Changes to a helical minibinder for a Paenibacillus DUF1836 protein

A tyrosine stands amid the helices that form the binding site on this target, a DUF1836 domain-containing protein from Paenibacillus. The 68-residue binder lays its first helix across that tyrosine, while its second helix meets the edge of the site. All structures and effects on binding described here are predictions, and they may be mistaken.

Target sequence: MSKPKPLTIPSVRQTHAKQFGDREKVELKSGHYLFVQKSFAKTNIQRFLAEYIEILEQLKKNHVDSSVMQNITFVYYMLLLRHFTSLTAIPSKVEEMIEVCGKLIDLDILEQVLNAFDPKELEKMNAYIRKIEENSRQIGQQVGELLNSAAAAEQ

Starting binder: QNSEETRLFLARNATQLALTFLWFKYEEAADNDSEYGKEAREQLKEGIEILEEEIKELEEMLEEAKKE

Here is the predicted structure of the unmutated complex.
């Protein structure tokens, strides 16, 4: 019988890498390929959501129209790809994100990548969003906690 | 499995977060009784209504996509 092993920082890193380090190679119709995360770590989900909210804060538009809606959706797709695929070089500037997203759409790449994500992992992210919605009237504290948690995880 | 379903699911999530953000900004503006604060609340309320309608439309489209 094997003995229980001690919890150590190396063993944490090994266990984490085993659980969240697996990626799937996705071959695209264009002949290109990329890697997509199979499992989404909680701190990566938190960082992704916090970054999206920070970009919303930087947008100085109180008026919402169809152009604004397209921009926030494109930003969301680009952040999803940057955090959970090998496309980590996707730019941080909003205008450049929108340009890249449009090109990925024109090349029929965006749809293929989005479909490669595990629906169970996408549902994990939805659960965070639903919790934020449920507490929307007490938003300052809930949004603040999400941003603080994501900032701490980046360390 | 359905590519349209996945796209709509993600679009709804992005829109829901944006709606939550606008409510947060609305709550921030609620403590400001200046003309700027009142104007900001009016603009935010208009945006909130637009996003609420978009979410309703996305949910209808998502439900239709699932029937496929």
């Amino acid at each position: 019988m094997s003995k229980p092993k001690p919890l150590t920082i190396p063993s944490v890193r090994q266990t984490h890498a085993k659980q969240f380090g697996d990626r799937e190679k996705v071959e695209l119709k264009s002949g290109h390929y990329l890697f997509v995360q199979k499992s989404f770590a909680k701190t990566n989900i938190q960082r992704f959501l916090a970054e999206y909210i920070e970009i919303l804060e930087q947008l100085k538009k109180n008026h919402v129209d169809s152009s604004v809606m397209q921009n926030i959706t494109f930003v969301y797709y680009m952040l999803l790809l940057r955090h959970f695929t090998s496309l980590t070089a996707i730019p941080s500037k909003v205008e450049e994100m929108i340009e890249v997203c449009g090109k990925l759409i024109d090349l029929d790449i965006l749809e293929q990548v989005l479909n490669a994500f595990d629906p169970k992992e996408l549902e994990k992210m939805n659960a965070y969003i639903r919790k934020i919605e449920e507490n929307s009237r007490q938003i300052g504290q809930q949004v603040g906690e999400l941003l603080n948690s994501a900032a701490a995880a980046e360390q | 499995q359905n590519s349209e379903e996945t796209r709509l699911f993600l679009a709804r999530n992005a829109t829901q977060l944006a709606l939550t953000f606008l409510w947060f900004k609305y709550e921030e503006a609620a403590d400001n009784d200046s003309e700027y604060g009142k104007e900001a609340r009016e603009q935010l309320k208009e945006g909130i209504e637009i996003l609420e309608e978009e979410i309703k439309e996305l949910e209808e489209m998502l439900e239709e996509a699932k029937k496929e």

The first variant, F9Y+R12L, scores above the starting design. On the binder's first helix, Y9 keeps the phenylalanine's contact with target L122, gives up E123 and hydrogen-bonds to N126. R12 only grazes N126, and L12 makes no lasting contact. Binder R7 also gains a salt bridge to target E111. Either change could be responsible, and both are carried forward.

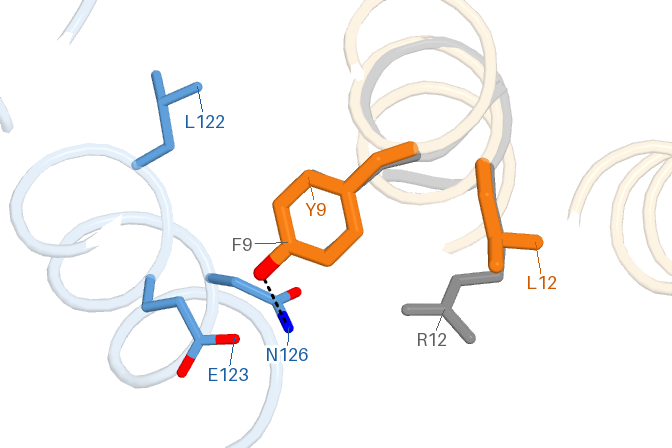
F9Y+R12L beside target L122, E123 and N126, with old side chains in gray, new ones in orange and target residues in blue. Dashes in these pictures mark polar contacts in a single prediction; some don't hold up in repeat predictions, and the text doesn't count them.

A18K+K25V ranks level with the best design so far and is not kept. Where A18 touches target L56, the longer lysine reaches M69 and I72 and hydrogen-bonds to T73. V25 trades the salt bridge to target E57 for contact with V64 as the binder shifts. Gains and losses may cancel.

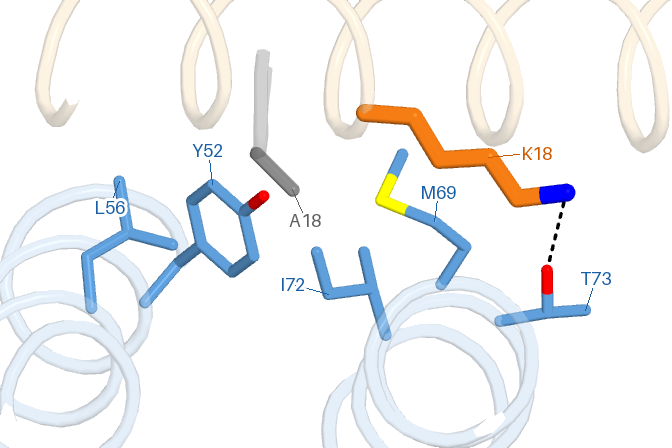
A18K with target Y52, L56, M69, I72 and T73.

T6Q+R7N is predicted to diminish binding. Near the start of the first helix, Q6 finds hydrogen bonds to the target backbone at L114, N115 and F117. But N7 is short and uncharged, and loses the arginine's salt bridge to E111 and its contacts with Y77 and L114. The binder moves, and its L10 leaves target Y76 and Y77. These losses plausibly outweigh the new bonds.

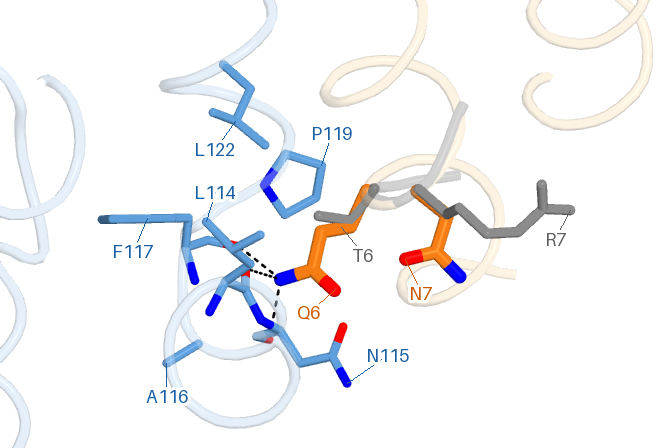
T6Q+R7N near target L114, N115, F117 and P119, with the old binder laid onto the new pose.

With E27W+L44Q, predicted affinity decreases. The tryptophan extends the glutamate's contact with target G140 to Q141, while on the second helix Q44 largely gives up the leucine's contact with target K60. Losing that nonpolar side chain may be the cost, but the two changes cannot be separated.

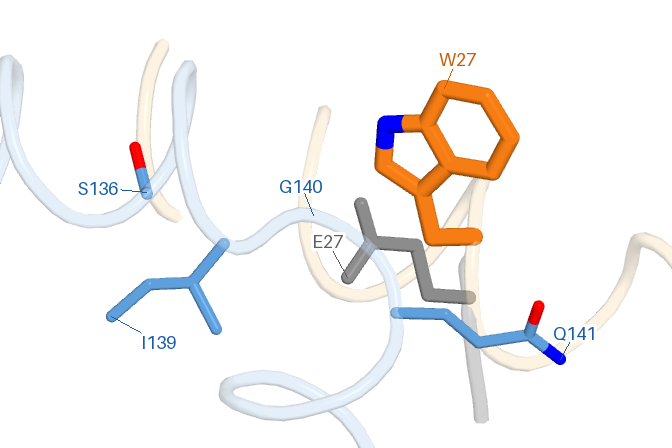
E27W beside target S136, I139, G140 and Q141.

A11K+G47I scores about the same as the best design so far and is set aside. A11 rests against target T73 and G47 just brushes V64. In the shifted pose, neither larger replacement holds a contact, so the added bulk brings no new packing.

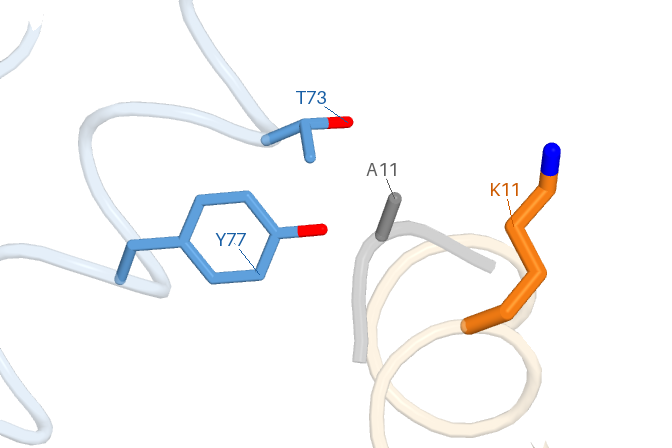
A11K with target T73 and Y77.

R7A+Y9H ranks worse. Alanine removes the arginine's contacts with target Y77, E111 and L114, and H9 exchanges the hydrogen bond to N126 for contacts with P119 and E123. The binder shifts, and its L10 again loses target Y76. Both variants that replace R7 fall behind, which suggests that its reach and charge matter, though each carries another change.

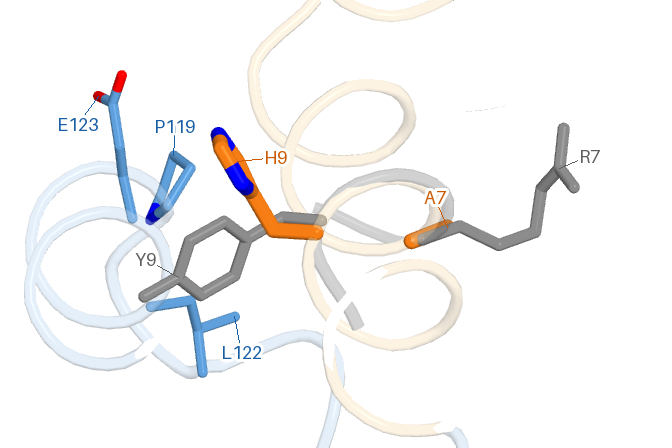
R7A+Y9H with target P119, L122 and E123, the old binder laid onto the new pose.

A14I+Q43E scores far below the best design so far. A14 lies against target Y76, with a backbone hydrogen bond to Y52. Isoleucine keeps these and adds F48 and I129, while E43 on the second helix gains a hydrogen bond to target H63. Yet the binder is displaced, and its T6 loses its contacts with target L114 and N115. The larger side chain at 14 may keep the helix from seating as before.

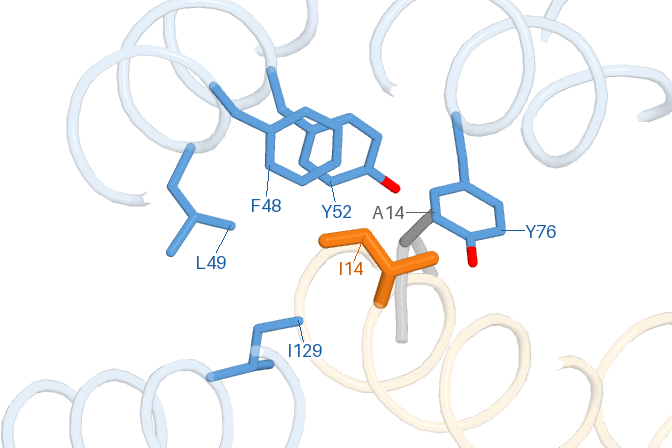
A14I among target F48, L49, Y52, Y76 and I129.

A14V+E27R leaves predicted affinity about unchanged and is not adopted. Valine touches target T73 and Y76 but loses the bond to Y52 as the pose shifts, and R27 meets I139 instead of G140. Position 14 appears to accept a modest increase in size.

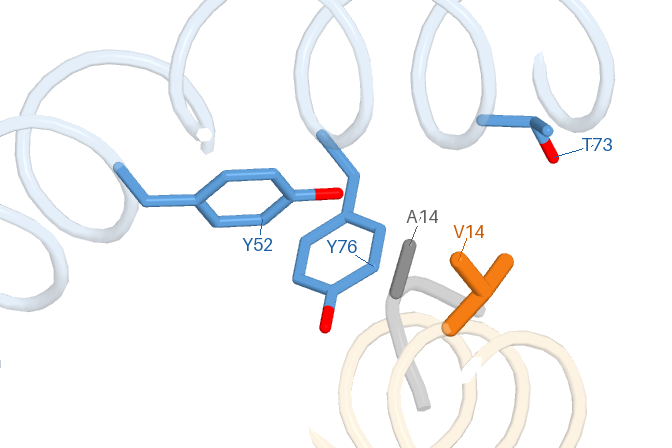
A14V with target Y52, T73 and Y76.

For L10I+I50K, the ranking holds steady, and neither change is kept. L10 sits in a hydrophobic patch of target Y76, Y77, L80, L114 and L122. In a shifted pose, isoleucine retains L114 and L122 and makes a backbone hydrogen bond to Y76, perhaps enough to compensate. K50 drops the second helix's contacts from this position to target D65 and M69.

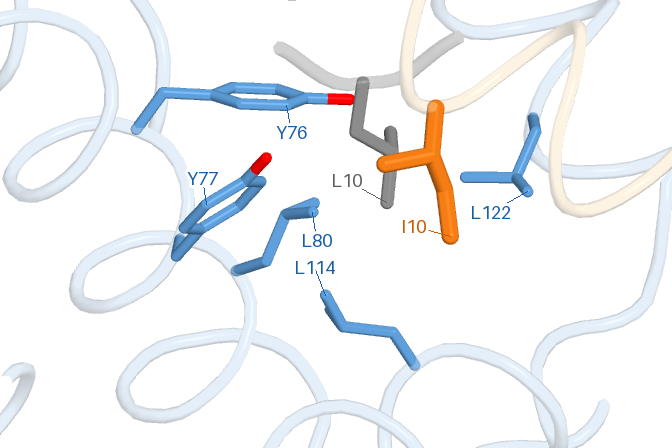
L10I among target Y76, Y77, L80, L114 and L122.

E27D+I50V also scores level and is left behind. Both side chains shorten, so D27 lets go of target G140 and V50 of D65 and M69. Binder L51 loses M69 too. These peripheral contacts seem to contribute little.

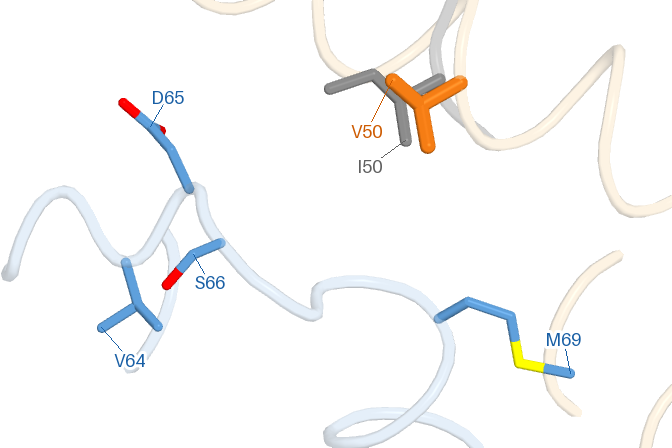
I50V near target V64, D65, S66 and M69.

Predicted affinity falls with Q43E+L51W. E43 loses the glutamine's faint contact with target H63, while W51 keeps the leucine's contact with M69 and adds I72. Binder F21, K25 and L44 all lose target K60. The bulky ring may disturb this flank, although Q43E, present in an earlier setback, could also contribute.

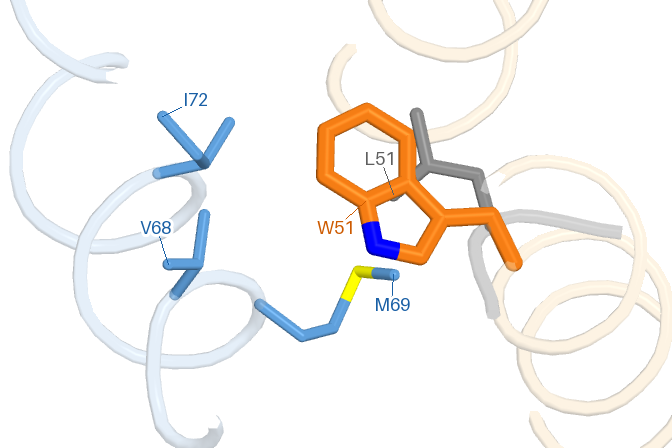
L51W with target V68, M69 and I72.

S3T+L17I is predicted to boost binding. In the binder's opening loop, T3 keeps the serine's backbone hydrogen bond to target N115. Midway along the first helix, I17 retains target Y52 and I129 and trades I132 for L49 and Y76. Binder N13 regains Y76, while Y9 loses N126. A closer fit of isoleucine among the hydrophobic residues is the likelier explanation, though it is not tested alone. Both changes enter the best design so far.

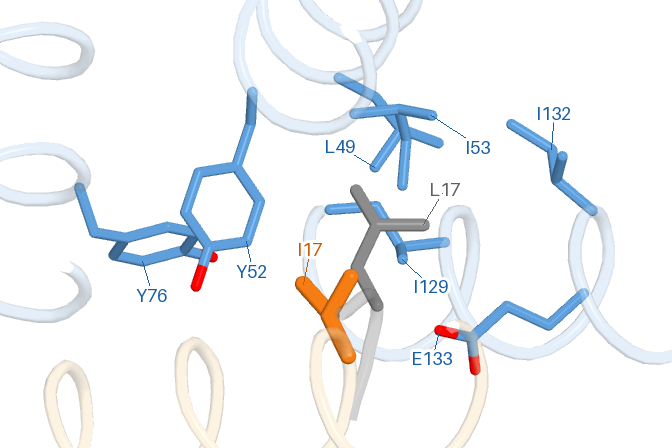
L17I among target L49, Y52, Y76, I129 and I132.

N2R+Q16R ranks worse than this updated design. Position 2 only skims target N115 with either side chain. Q16 is marginally in contact with target R130, whereas R16 forms a salt bridge to E133. That looks favorable, but binder T20 loses E133, N13 loses N126 and F21 loses K60, so the bridge may come at the expense of other contacts.

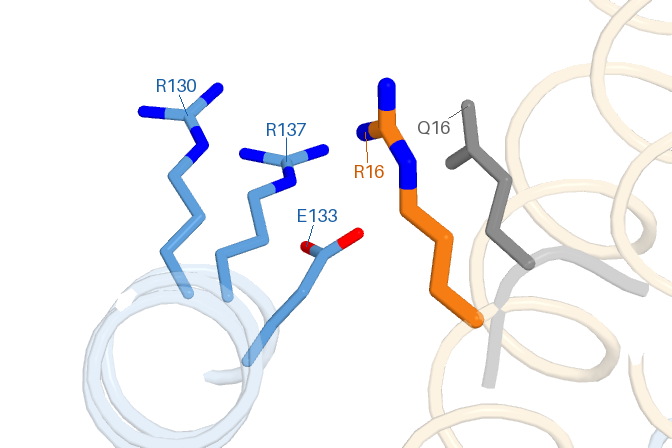
Q16R with target R130, E133 and R137.

I17V+F24W is predicted to weaken binding. Valine, one carbon smaller, keeps target Y52 and I129 but no longer reaches L49 or Y76. W24 replaces the phenylalanine's packing against target S136 and R137 with a hydrogen bond to S136 and contact with I53, and the pose shifts. An underfilled pocket at 17, excess bulk at 24, or both could explain it.

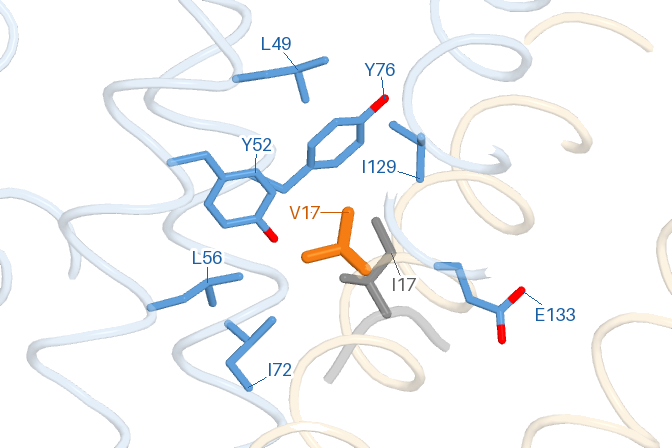
I17V among target L49, Y52, Y76 and I129.

Q16R+D33L scores below the best design so far. Position 33, in a binder loop, has no stable target contact before or after. R16 again pairs with target E133 and here also hydrogen-bonds to N126, while binder N13 loses Y76 and N126 and F21 loses K60. The repeated pattern points toward the arginine.

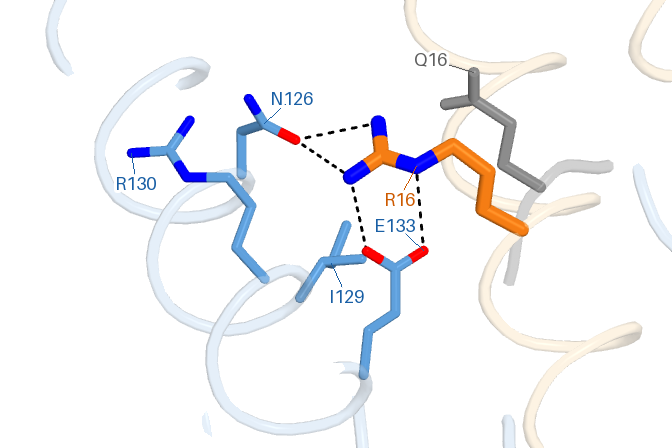
Q16R beside target N126, I129, R130 and E133.

With A14I+F21I, predicted affinity decreases sharply. In a shifted pose, I14 touches target T73, Y76 and Y77 and loses the bond to Y52. The F21 ring spans target I53, L56, E57 and K60, of which isoleucine keeps only L56, adding I72. Both variants with A14I suffer large drops, consistent with a size limit there, though losing the ring may add to this one.

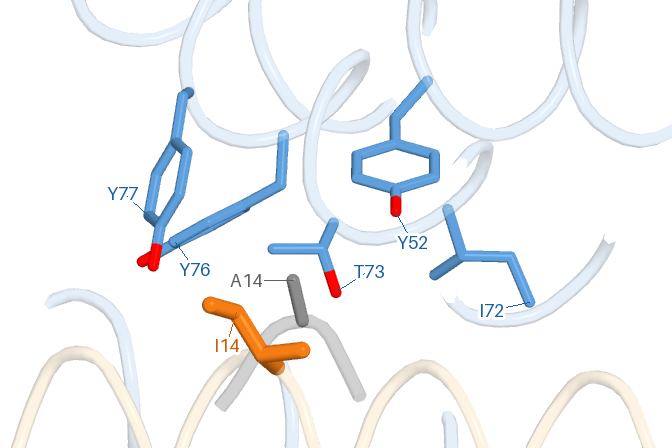
A14I with target Y52, I72, T73, Y76 and Y77.

Q16R+T20I ranks worse. The binder adopts a different pose, in which I20 adds target I132 to the threonine's contact with E133. R16 bonds to N126 and E133 but also lies close to the like-charged R130. Repulsion may contribute here; across all three pairings, the arginine's salt bridge comes with a poorer result.

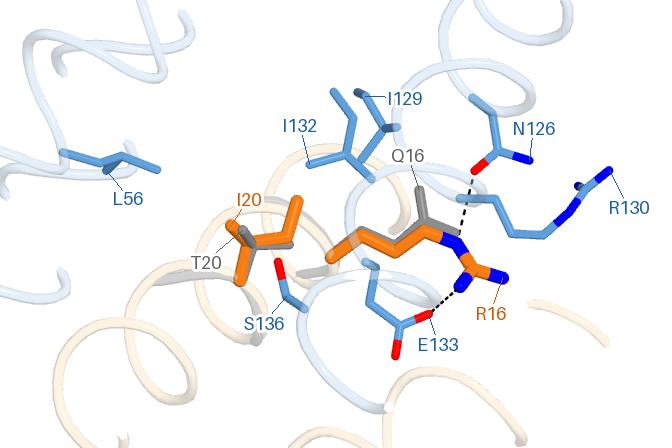
Q16R+T20I near target N126, R130, I132 and E133, with the old binder laid onto the new pose.

F21Q+L51H is predicted to diminish binding greatly. Each change puts a polar side chain in place of a hydrophobic one. F21's contacts around target L56 and L51's contact with M69 vanish, and the binder takes another pose in which neither new residue holds the target. The loss of nonpolar packing is a likely cause, but its division between the two is unknown.

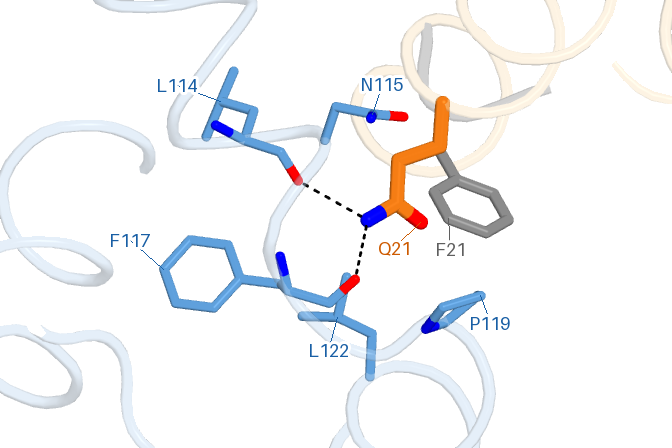
F21Q with target L114, N115, F117, P119 and L122, the old binder laid onto the new pose.

N2R+F24M makes no appreciable difference to the ranking and is not kept. R2 stays at the fringe of target N115, and M24 retains only a trace of the phenylalanine's contact with S136, losing R137. The ring at 24 seems dispensable. The tolerance of N2R here also strengthens the case against Q16R in their earlier pairing.

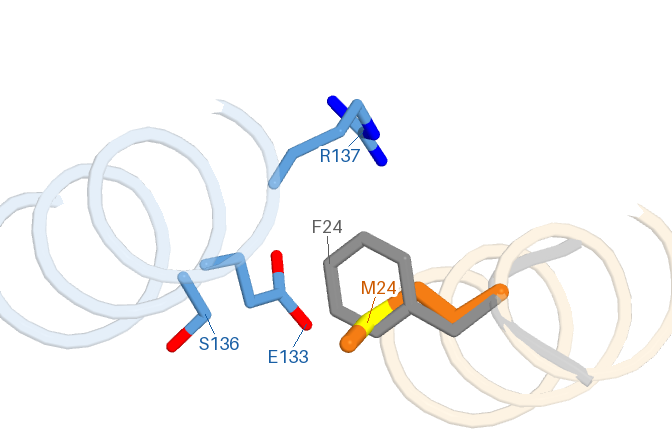
F24M with target E133, S136 and R137.

The best design overall carries S3T+F9Y+R12L+L17I. It ranks far better than the start, and its interface is predicted with confidence.

Final binder: QNTEETRLYLALNATQIALTFLWFKYEEAADNDSEYGKEAREQLKEGIEILEEEIKELEEMLEEAKKE

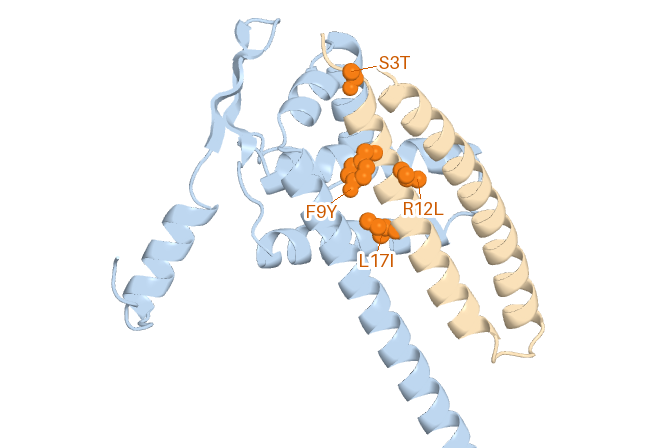
The final complex, with the target in pale blue, the binder in pale orange and side chains that differ from the start as orange spheres.

The predictions favor a first helix with well-fitted nonpolar side chains around target Y76. Binder position 10 takes leucine or isoleucine against L114 and L122. Position 14 does best small, as alanine or valine. Isoleucine at 17 reaches target L49, Y52, Y76 and I129, and phenylalanine at 21 covers I53, L56, E57 and K60. Toward the start of the helix, the favored design has arginine at 7, paired with target E111, and tyrosine at 9 against L122 and E123. On the second helix, it keeps leucine at 51 beside target M69. Binder positions 2, 24, 25, 27 and 50 accept at least some replacements.

The predictions argue against isoleucine at 14, arginine at 16, a shortened side chain at 7, and replacing F21 or L51. Tryptophan at 24, 27 or 51 and valine at 17 appear only in poorer variants. Because changes come in pairs, each of these preferences is an inference. Overall, the modelled interface rewards fit in the hydrophobic center more consistently than added hydrogen bonds or salt bridges around it.